Scientist: A phenylalanine sits on a strand of this target, a ComF family protein from Bacteroidales, with side chains from several parts of a 70-residue minibinder resting against it.

The target sequence is MRTPIDMGELLSEIEVPDIGSAQLALKDIQAKREQDIFAEQKRKGWDKTVEARCDFTPRPRLTRRSGLFFLSYWQKSVYGRTLTEIKADDSMVPFFAGTMKSFISDIIGPDLSRGSWCIITTPKRRHLVKNFATRISEQIAHLLNIPFYEDVCTCRTKQRVGAIFNVQQVPDEQNIICFDDFVTTGQTLQAMLRALEPYNKNLLFFSGINNKL

The starting binder is MASQAARFLELAQRLLRNLGLTDEAVDRELERIARGDGAEEFFPFFGDDFEIDLEDFLEFVVEEVLRRRR

Co-folded model of the target and the binder:
């Protein structure tokens, strides 16, 4: 349950800074950015023999990675179930979908019902019948009462790096939710961004788990 | 061409509205900046990869809007 903060009260508590105070605000943001860099270095010390996990502690984040901006709700950790176990558990589909439905609703708000929105996901791998992201995306669409389009993007190559996607259909809706269950490098979502760019759609990218490195 | 910075300001405004963390003056200023008047200058770190907790991002946006008003 979220309790909205009274903006009027918040604004009355915030001093309007002079120029020197603005430099301090920028320095604080740079310090937080440096803390994120240190977290990356700490993560680089991660034992590669230990499989990544998630305990599903909510940690909504905004990420820019490889020219892509995306929102994620969970972060990988050393606690919880392994990502392999999560992906293999059919009960995780409704859990991801329900949580992501709420998160997406908070982000987009009333425009979901007034605007023209749909959801798509990353291309299926050609040899896989089951696709965790597709099953989640379809259920999110049902919960939000918006269209889901399957196979909007398809991959021309088997190579992940440098992948070029083909657009098989262009959704009618102007606003497109692009969902992926786990995001590591962001290259898959970036390939979707590039493929859809000529069609001038408004794209919002969402991920369940930020699986950085 | 709408920049990624402008797109993030629209996202921030949407979040602030939906969470009840904004008022008309903040909204008006965000719309002005997002229309490309100063979107890139609003986020001087946007040229780099970054990762930030969403609530910290919203705090930054509110603080920066208030700073720019005077």
């Amino acid at each position: 349950m979220r309790t909205p903060i009274d903006m009027g009260e918040l604004l009355s508590e915030i001093e309007v800074p002079d120029i020197g105070s603005a430099q301090l605000a920028l320095k604080d943001i740079q310090a937080k950015r440096e803390q994120d860099i240190f977290a990356e270095q700490k993560r680089k010390g991660w034992d590669k023999t230990v499989e990544a996990r998630c305990d599903f502690t909510p940690r909504p984040r905004l990420t820019r990675r490889s020219g892509l901006f995306f929102l994620s709700y969970w972060q990988k950790s050393v606690y919880g179930r392994t990502l392999t176990e999560i992906k293999a558990d059919d009960s995780m589909v409704p859990f991801f979908a329900g949580t992501m439905k709420s998160f997406i609703s908070d982000i987009i708000g009333p425009d979901l019902s007034r605007g023209s929105w749909c959801i798509i996901t990353t291309p299926k791998r050609r040899h896989l019948v089951k696709n965790f992201a597709t099953r989640i995306s379809e259920q999110i669409a049902h919960l939000l009462n918006i269209p889901f389009y399957e196979d909007v993007c398809t991959c021309r190559t088997k190579q992940r790096v440098g992948a070029i996607f083909n657009v098989q259909q262009v959704p009618d809706e102007q606003n497109i939710i692009c969902f992926d269950d786990f995001v590591t490098t962001g290259q898959t979502l970036q390939a979707m961004l590039r493929a859809l760019e000529p069609y001038n759609k408004n794209l919002l990218f969402f991920s369940g788990i930020n699986n950085k490195l | 061409m709408a920049s990624q910075a402008a797109r993030f300001l629209e996202l921030a405004q949407r979040l602030l509205r939906n969470l009840g963390l904004t008022d008309e003056a903040v909204d008006r200023e965000l719309e002005r900046i997002a229309r490309g008047d100063g979107a890139e200058e609003f986020f001087p770190f946007f040229g780099d990869d970054f990762e930030i907790d969403l609530e910290d991002f919203l705090e930054f946006v509110v603080e920066e809007v208030l700073r720019r008003r005077r």

How do they fit together?

Colleague: That phenylalanine is target F69. The binder's first helix lies over it and neighbouring hydrophobic residues. A short binder strand pairs with the target strand carrying L62 and R64, while binder E51 and D53 form salt bridges with nearby arginines. All structures and outcomes here are computed, not measured.

Scientist: Taking the starting binder as the parent, how does the mutant with F8I and F46L compare?

Colleague: It is predicted to outperform the parent and takes its place. In the first helix, I8 touches target L62 and F69, as the phenylalanine does. In the third, L46 gives up contact with target F69 and a backbone hydrogen bond to R64. The pose shifts, and these contacts don't explain the gain.

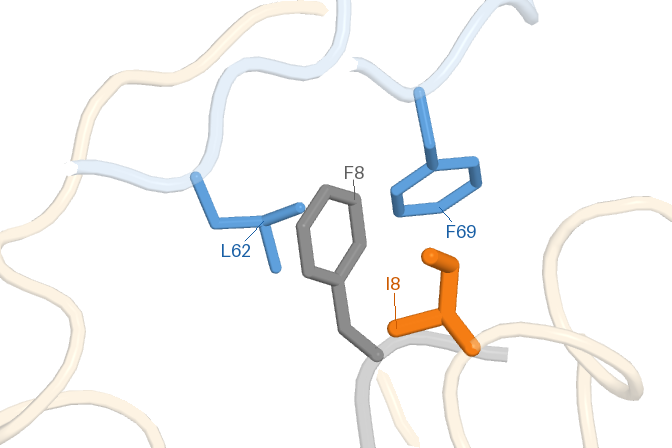
F8I beside target L62 and F69, with the old side chain gray, the new one orange and target residues blue. The close-ups each come from a single predicted structure, whose polar contacts are dashed; only those that persist from model to model count as bonds in the text.

Scientist: Would A2R be expected to bind more weakly or more strongly?

Colleague: More strongly, the prediction says, so it carries forward. Neither residue at this position near the binder's N-terminus makes steady target contact. The binder repositions, so the effect may be indirect.

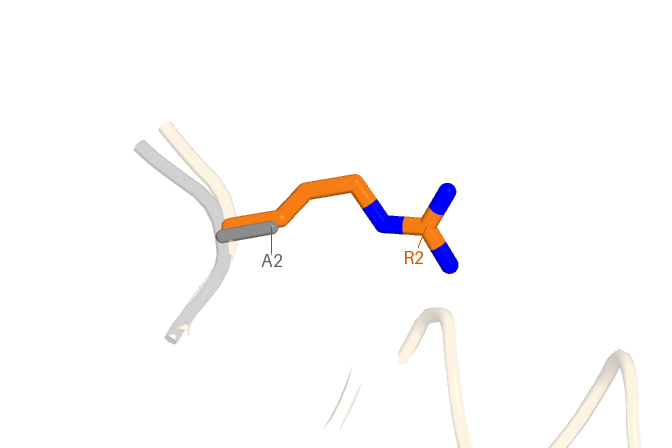
A2R, with the old binder overlaid on the new pose and no target residue close enough to show.

Scientist: What do F50S and E64D do to the complex?

Colleague: They weaken it in the model, so the parent stays. F50, on the binder's strand, rests against target F38, L62, R64 and F69. Serine keeps only the backbone hydrogen bond with R64. Binder D64 no longer puts a negative charge near target E34, which should help, so I suspect the missing ring.

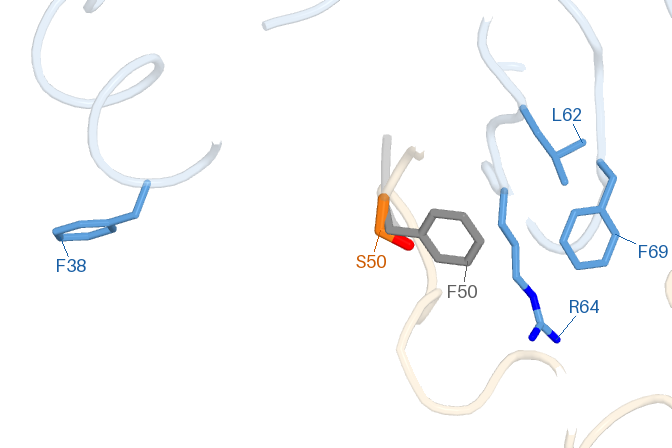
F50S with target F38, L62, R64 and F69.

Scientist: How does I52L compare with the parent?

Colleague: It is predicted to underperform and is dropped. This strand residue keeps its backbone bond with target L62, but its side chain trades target I37, F38 and L62 for Q30. Binder Q4 and A5 lose contacts too. Leucine branches farther from the backbone than isoleucine, which may alter the fit.

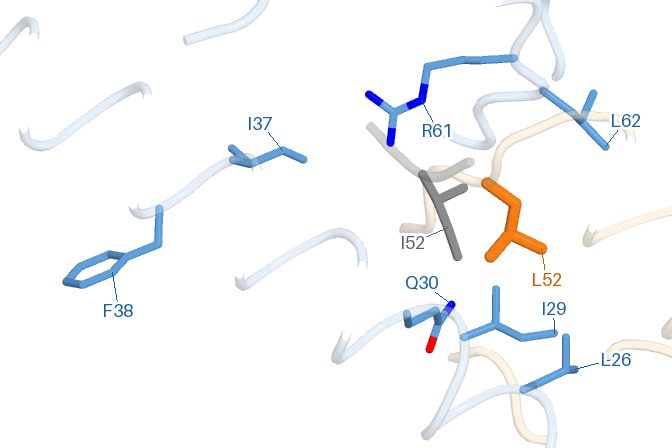
I52L among target residues including Q30, I37, F38 and L62.

Scientist: Is predicted binding weaker or stronger with I8K and F43I?

Colleague: Much weaker, so we keep the parent. Binder K8 still reaches target F69 but loses L62, and I43, in the third helix, loses F69. A charge on this hydrophobic patch is probably costly, though the missing ring could matter too.

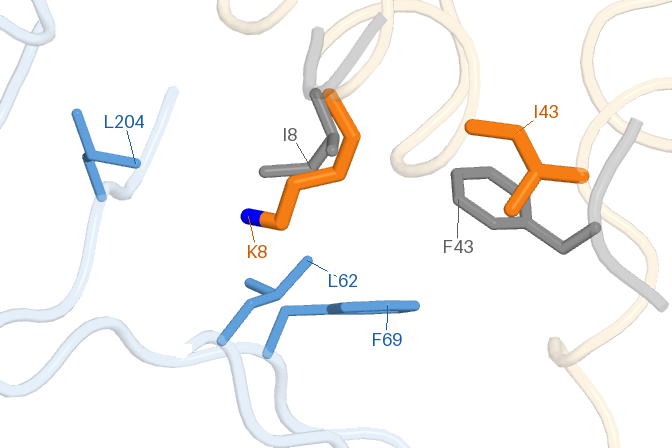
I8K and F43I near target L62, F69 and L204, with the old binder overlaid on the new pose.

Scientist: What is the effect of F50A, L58E and L66F?

Colleague: A large weakening of the modelled complex, so none is kept. Like serine, binder A50 preserves the backbone bond to target R64 and loses the ring's packing. In the fourth helix, position 58 has no steady target contact either way, and F66 loses a backbone bond to target Q23. Both small replacements suggest position 50 needs bulk, although neither comes alone.

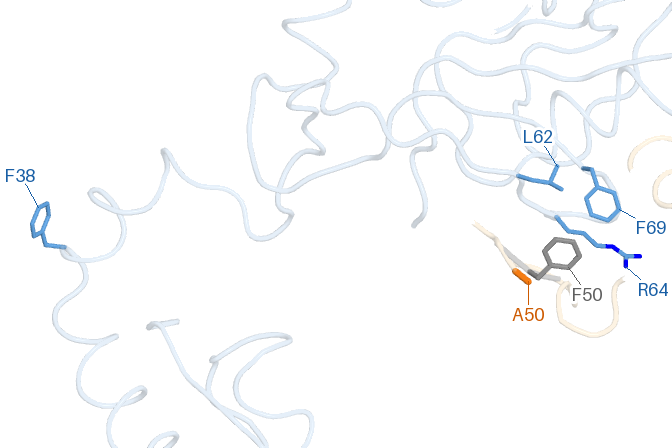
F50A with target F38, L62, R64 and F69.

Scientist: How does Q4R measure up?

Colleague: It is predicted to fall far short of the parent and is discarded. Q4, in the binder's first helix, touches target F69, L193 and F205 and hydrogen-bonds to the backbone of L203. Arginine keeps only F69 and brings its charge close to target R64. Repulsion and the lost bond probably both contribute.

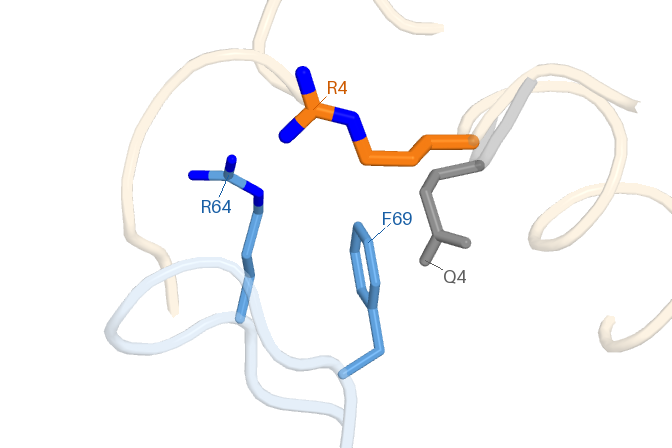
Q4R near target R64 and F69, with the old binder overlaid on the new pose.

Scientist: Which way does predicted binding go with R7Y, I52D and D56M?

Colleague: Sharply down, so the parent stands. In the parent, binder R7 hydrogen-bonds to target N202, I52 sits against I37, F38 and L62, and D56 touches I37. The mutant has no reliable placement, so its contacts are unknown. An aspartate among those hydrophobic residues is a plausible culprit.

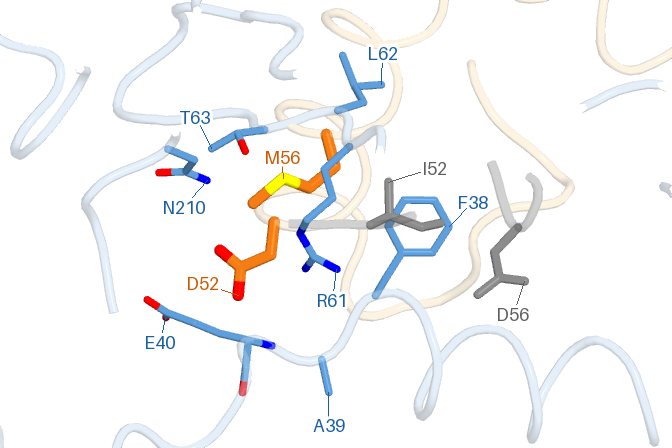
I52D and D56M overlaid on the parent's pose, near target F38, R61 and L62.

Scientist: What do I8Y and E59Y do?

Colleague: Nothing notable to predicted strength, so the parent remains. Binder Y8 keeps target L62 and F69, adds L71 and L204, and hydrogen-bonds to the backbones of F69 and F205. In the fourth helix, however, Y59 loses the glutamate's salt bridge with target R33 and contact with I14. Gains and losses may cancel.

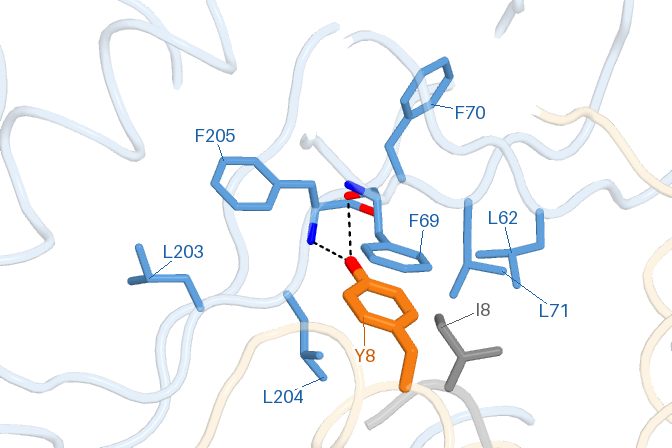
I8Y with target residues including L62, F69, L71, L204 and F205.

Scientist: How does the mutant with F43D and L66Y fare?

Colleague: It is expected to underperform the parent and is set aside. Binder D43 exchanges contact with target F69 for a salt bridge to R64, and Y66 loses the backbone bond to target Q23. An exposed salt bridge may not repay lost hydrophobic packing, but the two mutations can't be separated.

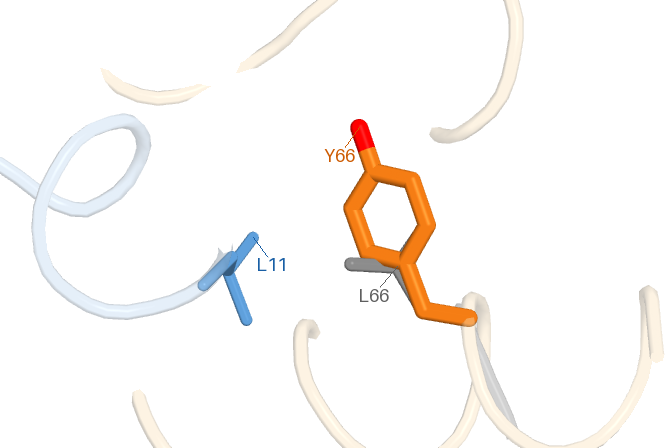
L66Y near target L11, with the old binder overlaid on the new pose.

Scientist: Would R14E and D49R loosen or tighten predicted binding?

Colleague: Loosen it greatly, so neither stays. In the parent, binder R14 forms a salt bridge with target D111, while D49, in the loop before the strand, lies against target R64 and R65 and bonds to the S66 backbone. No convincing pose emerges for the mutant. Both reversals would probably put like charges together.

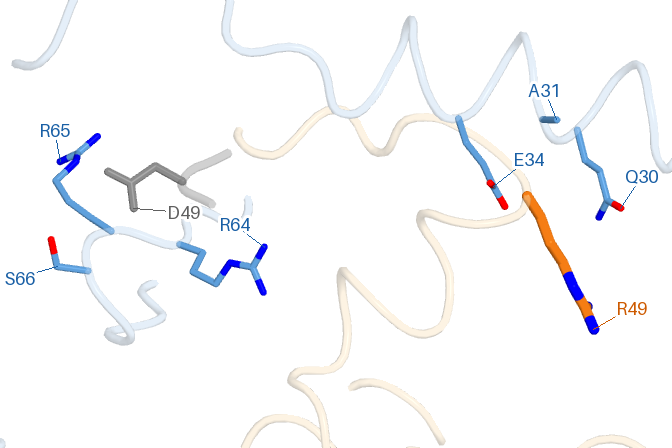
D49R overlaid on the parent's pose, near target R64, R65 and S66.

Scientist: What does L54S do?

Colleague: It severely weakens the modelled complex and is rejected. L54, just past the binder's strand, makes a backbone bond with target P60 and nestles against P60 and L71. With serine, the binder can't be placed with confidence. Serine could make the same backbone bond, so the hydrophobic side chain is probably what counts.

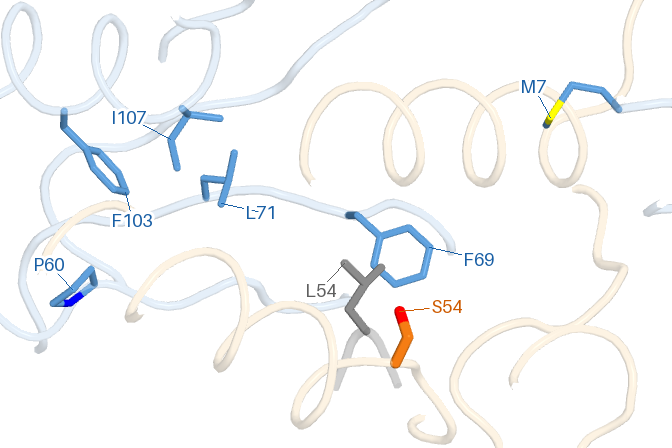
L54S with target residues including P60, F69 and L71.

Scientist: How do D48Q, E51D and I52Q compare with the parent?

Colleague: They are predicted to do far worse and are left behind. In the parent, the binder's D48 backbone bonds to target R64, E51 forms salt bridges with R61 and R65, and I52 fills a hydrophobic spot. The mutant's pose is uncertain. Aspartate may be too short, or glutamine too polar.

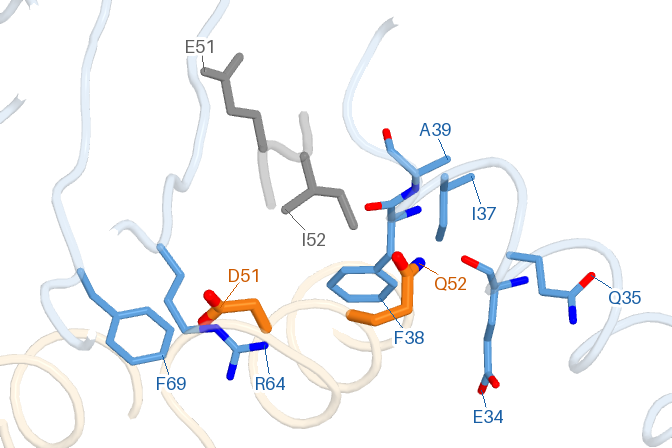
E51D and I52Q overlaid on the parent's pose, near target I37, F38 and R64.

Scientist: Weaker or stronger with R7I, L11I and I52L?

Colleague: Stronger in the prediction, making this the new parent. In the binder's first helix, I7 touches target N202 without arginine's hydrogen bond, and I11 keeps target I107 and L204. L52 retains just its backbone bond to target L62. As the pose shifts, binder R2, Q4 and R14 gain hydrogen bonds to target N202, F69 and D106, respectively, though R14 loses its salt bridge. Since I52L alone fares worse, the helix mutations probably compensate or change its surroundings.

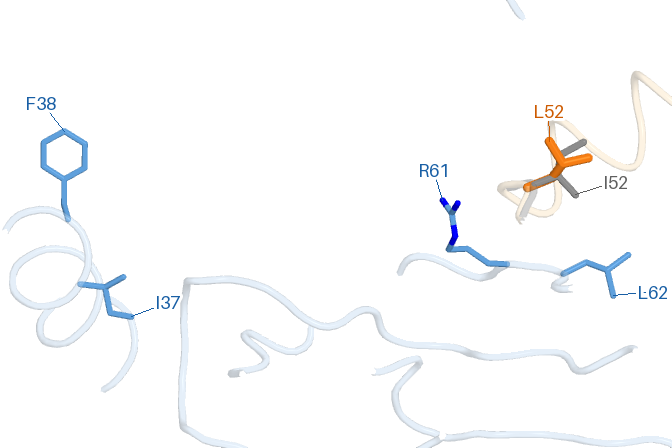
I52L with target I37, F38, R61 and L62.

Scientist: What does T22S change?

Colleague: Little in predicted strength, so it isn't adopted. Neither residue in this binder loop holds a steady target contact. Binder E51 loses its salt bridge with target R65, apparently at little cost.

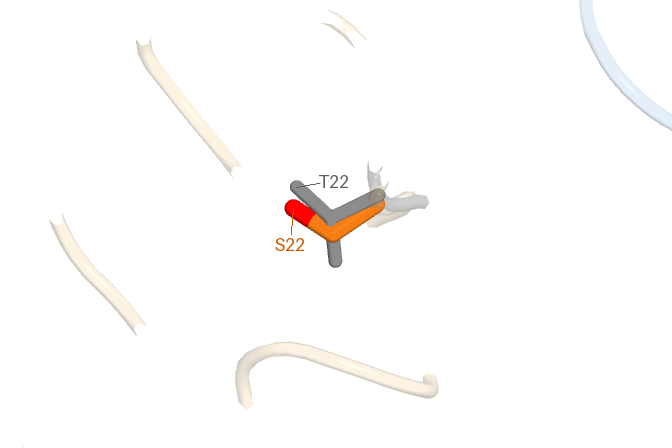
T22S, with the old binder overlaid on the new pose and no target residue close enough to show.

Scientist: How does the mutant with P44S and D49E compare?

Colleague: It is predicted to outperform the parent and replaces it. Binder position 44, in the third helix, has no steady target contact either way. E49 only grazes target R64, R65, S66 and K212, whereas aspartate touches R65 and bonds to the S66 backbone. The negative charge stays near basic residues, but the contacts don't account for the gain.

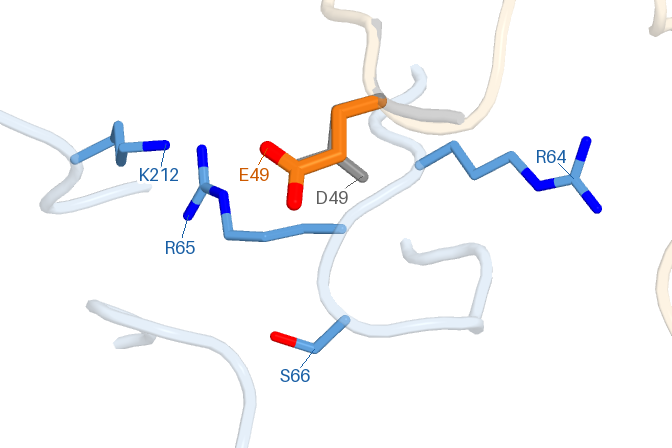
D49E near target R64, R65, S66 and K212, with the old binder overlaid on the new pose.

Scientist: Which design is best overall?

Colleague: That one, with a confidently modelled interface and predicted binding far better than the start. It carries A2R, R7I, F8I, L11I, P44S, F46L, D49E and I52L.

Its sequence is MRSQAAIILEIAQRLLRNLGLTDEAVDRELERIARGDGAEEFFSFLGDEFELDLEDFLEFVVEEVLRRRR

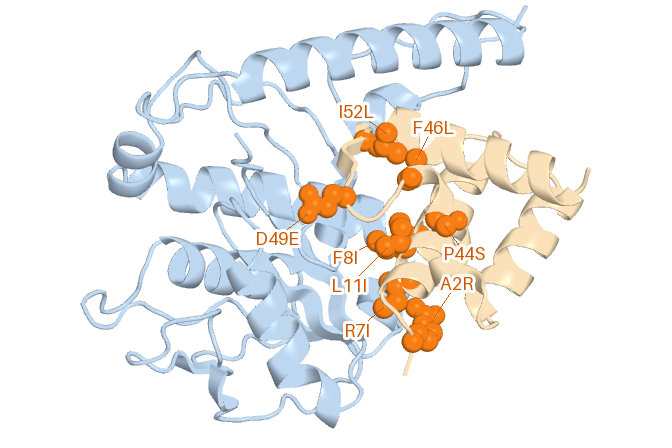
The final complex, with the target pale blue, the binder pale orange and the mutated side chains as orange spheres.

Scientist: So what does this target want from a binder?

Colleague: The predictions favor a strand paired with the target's backbone from P60 to R64, surrounded by hydrophobic packing. Binder F50 and an aliphatic or aromatic residue at 8 cover target L62 and F69, with F43 also on F69. Binder L54 rests on target P60, and an aliphatic residue at 11 meets target I107 and L204. Position 52 takes isoleucine or leucine, depending on the rest of the binder.

They also favor neutral glutamine at binder position 4, which bonds to the target's backbone, and acidic residues at 49, 51 and 53, facing target R59, R61 and R65.

They disfavor arginine at binder position 4 and serine at 54 most clearly. On the weaker evidence of combined mutations, they also disfavor small residues at 50, polar ones at 52, lysine at 8, losing the ring at 43 and reversing the charges at 14 and 49.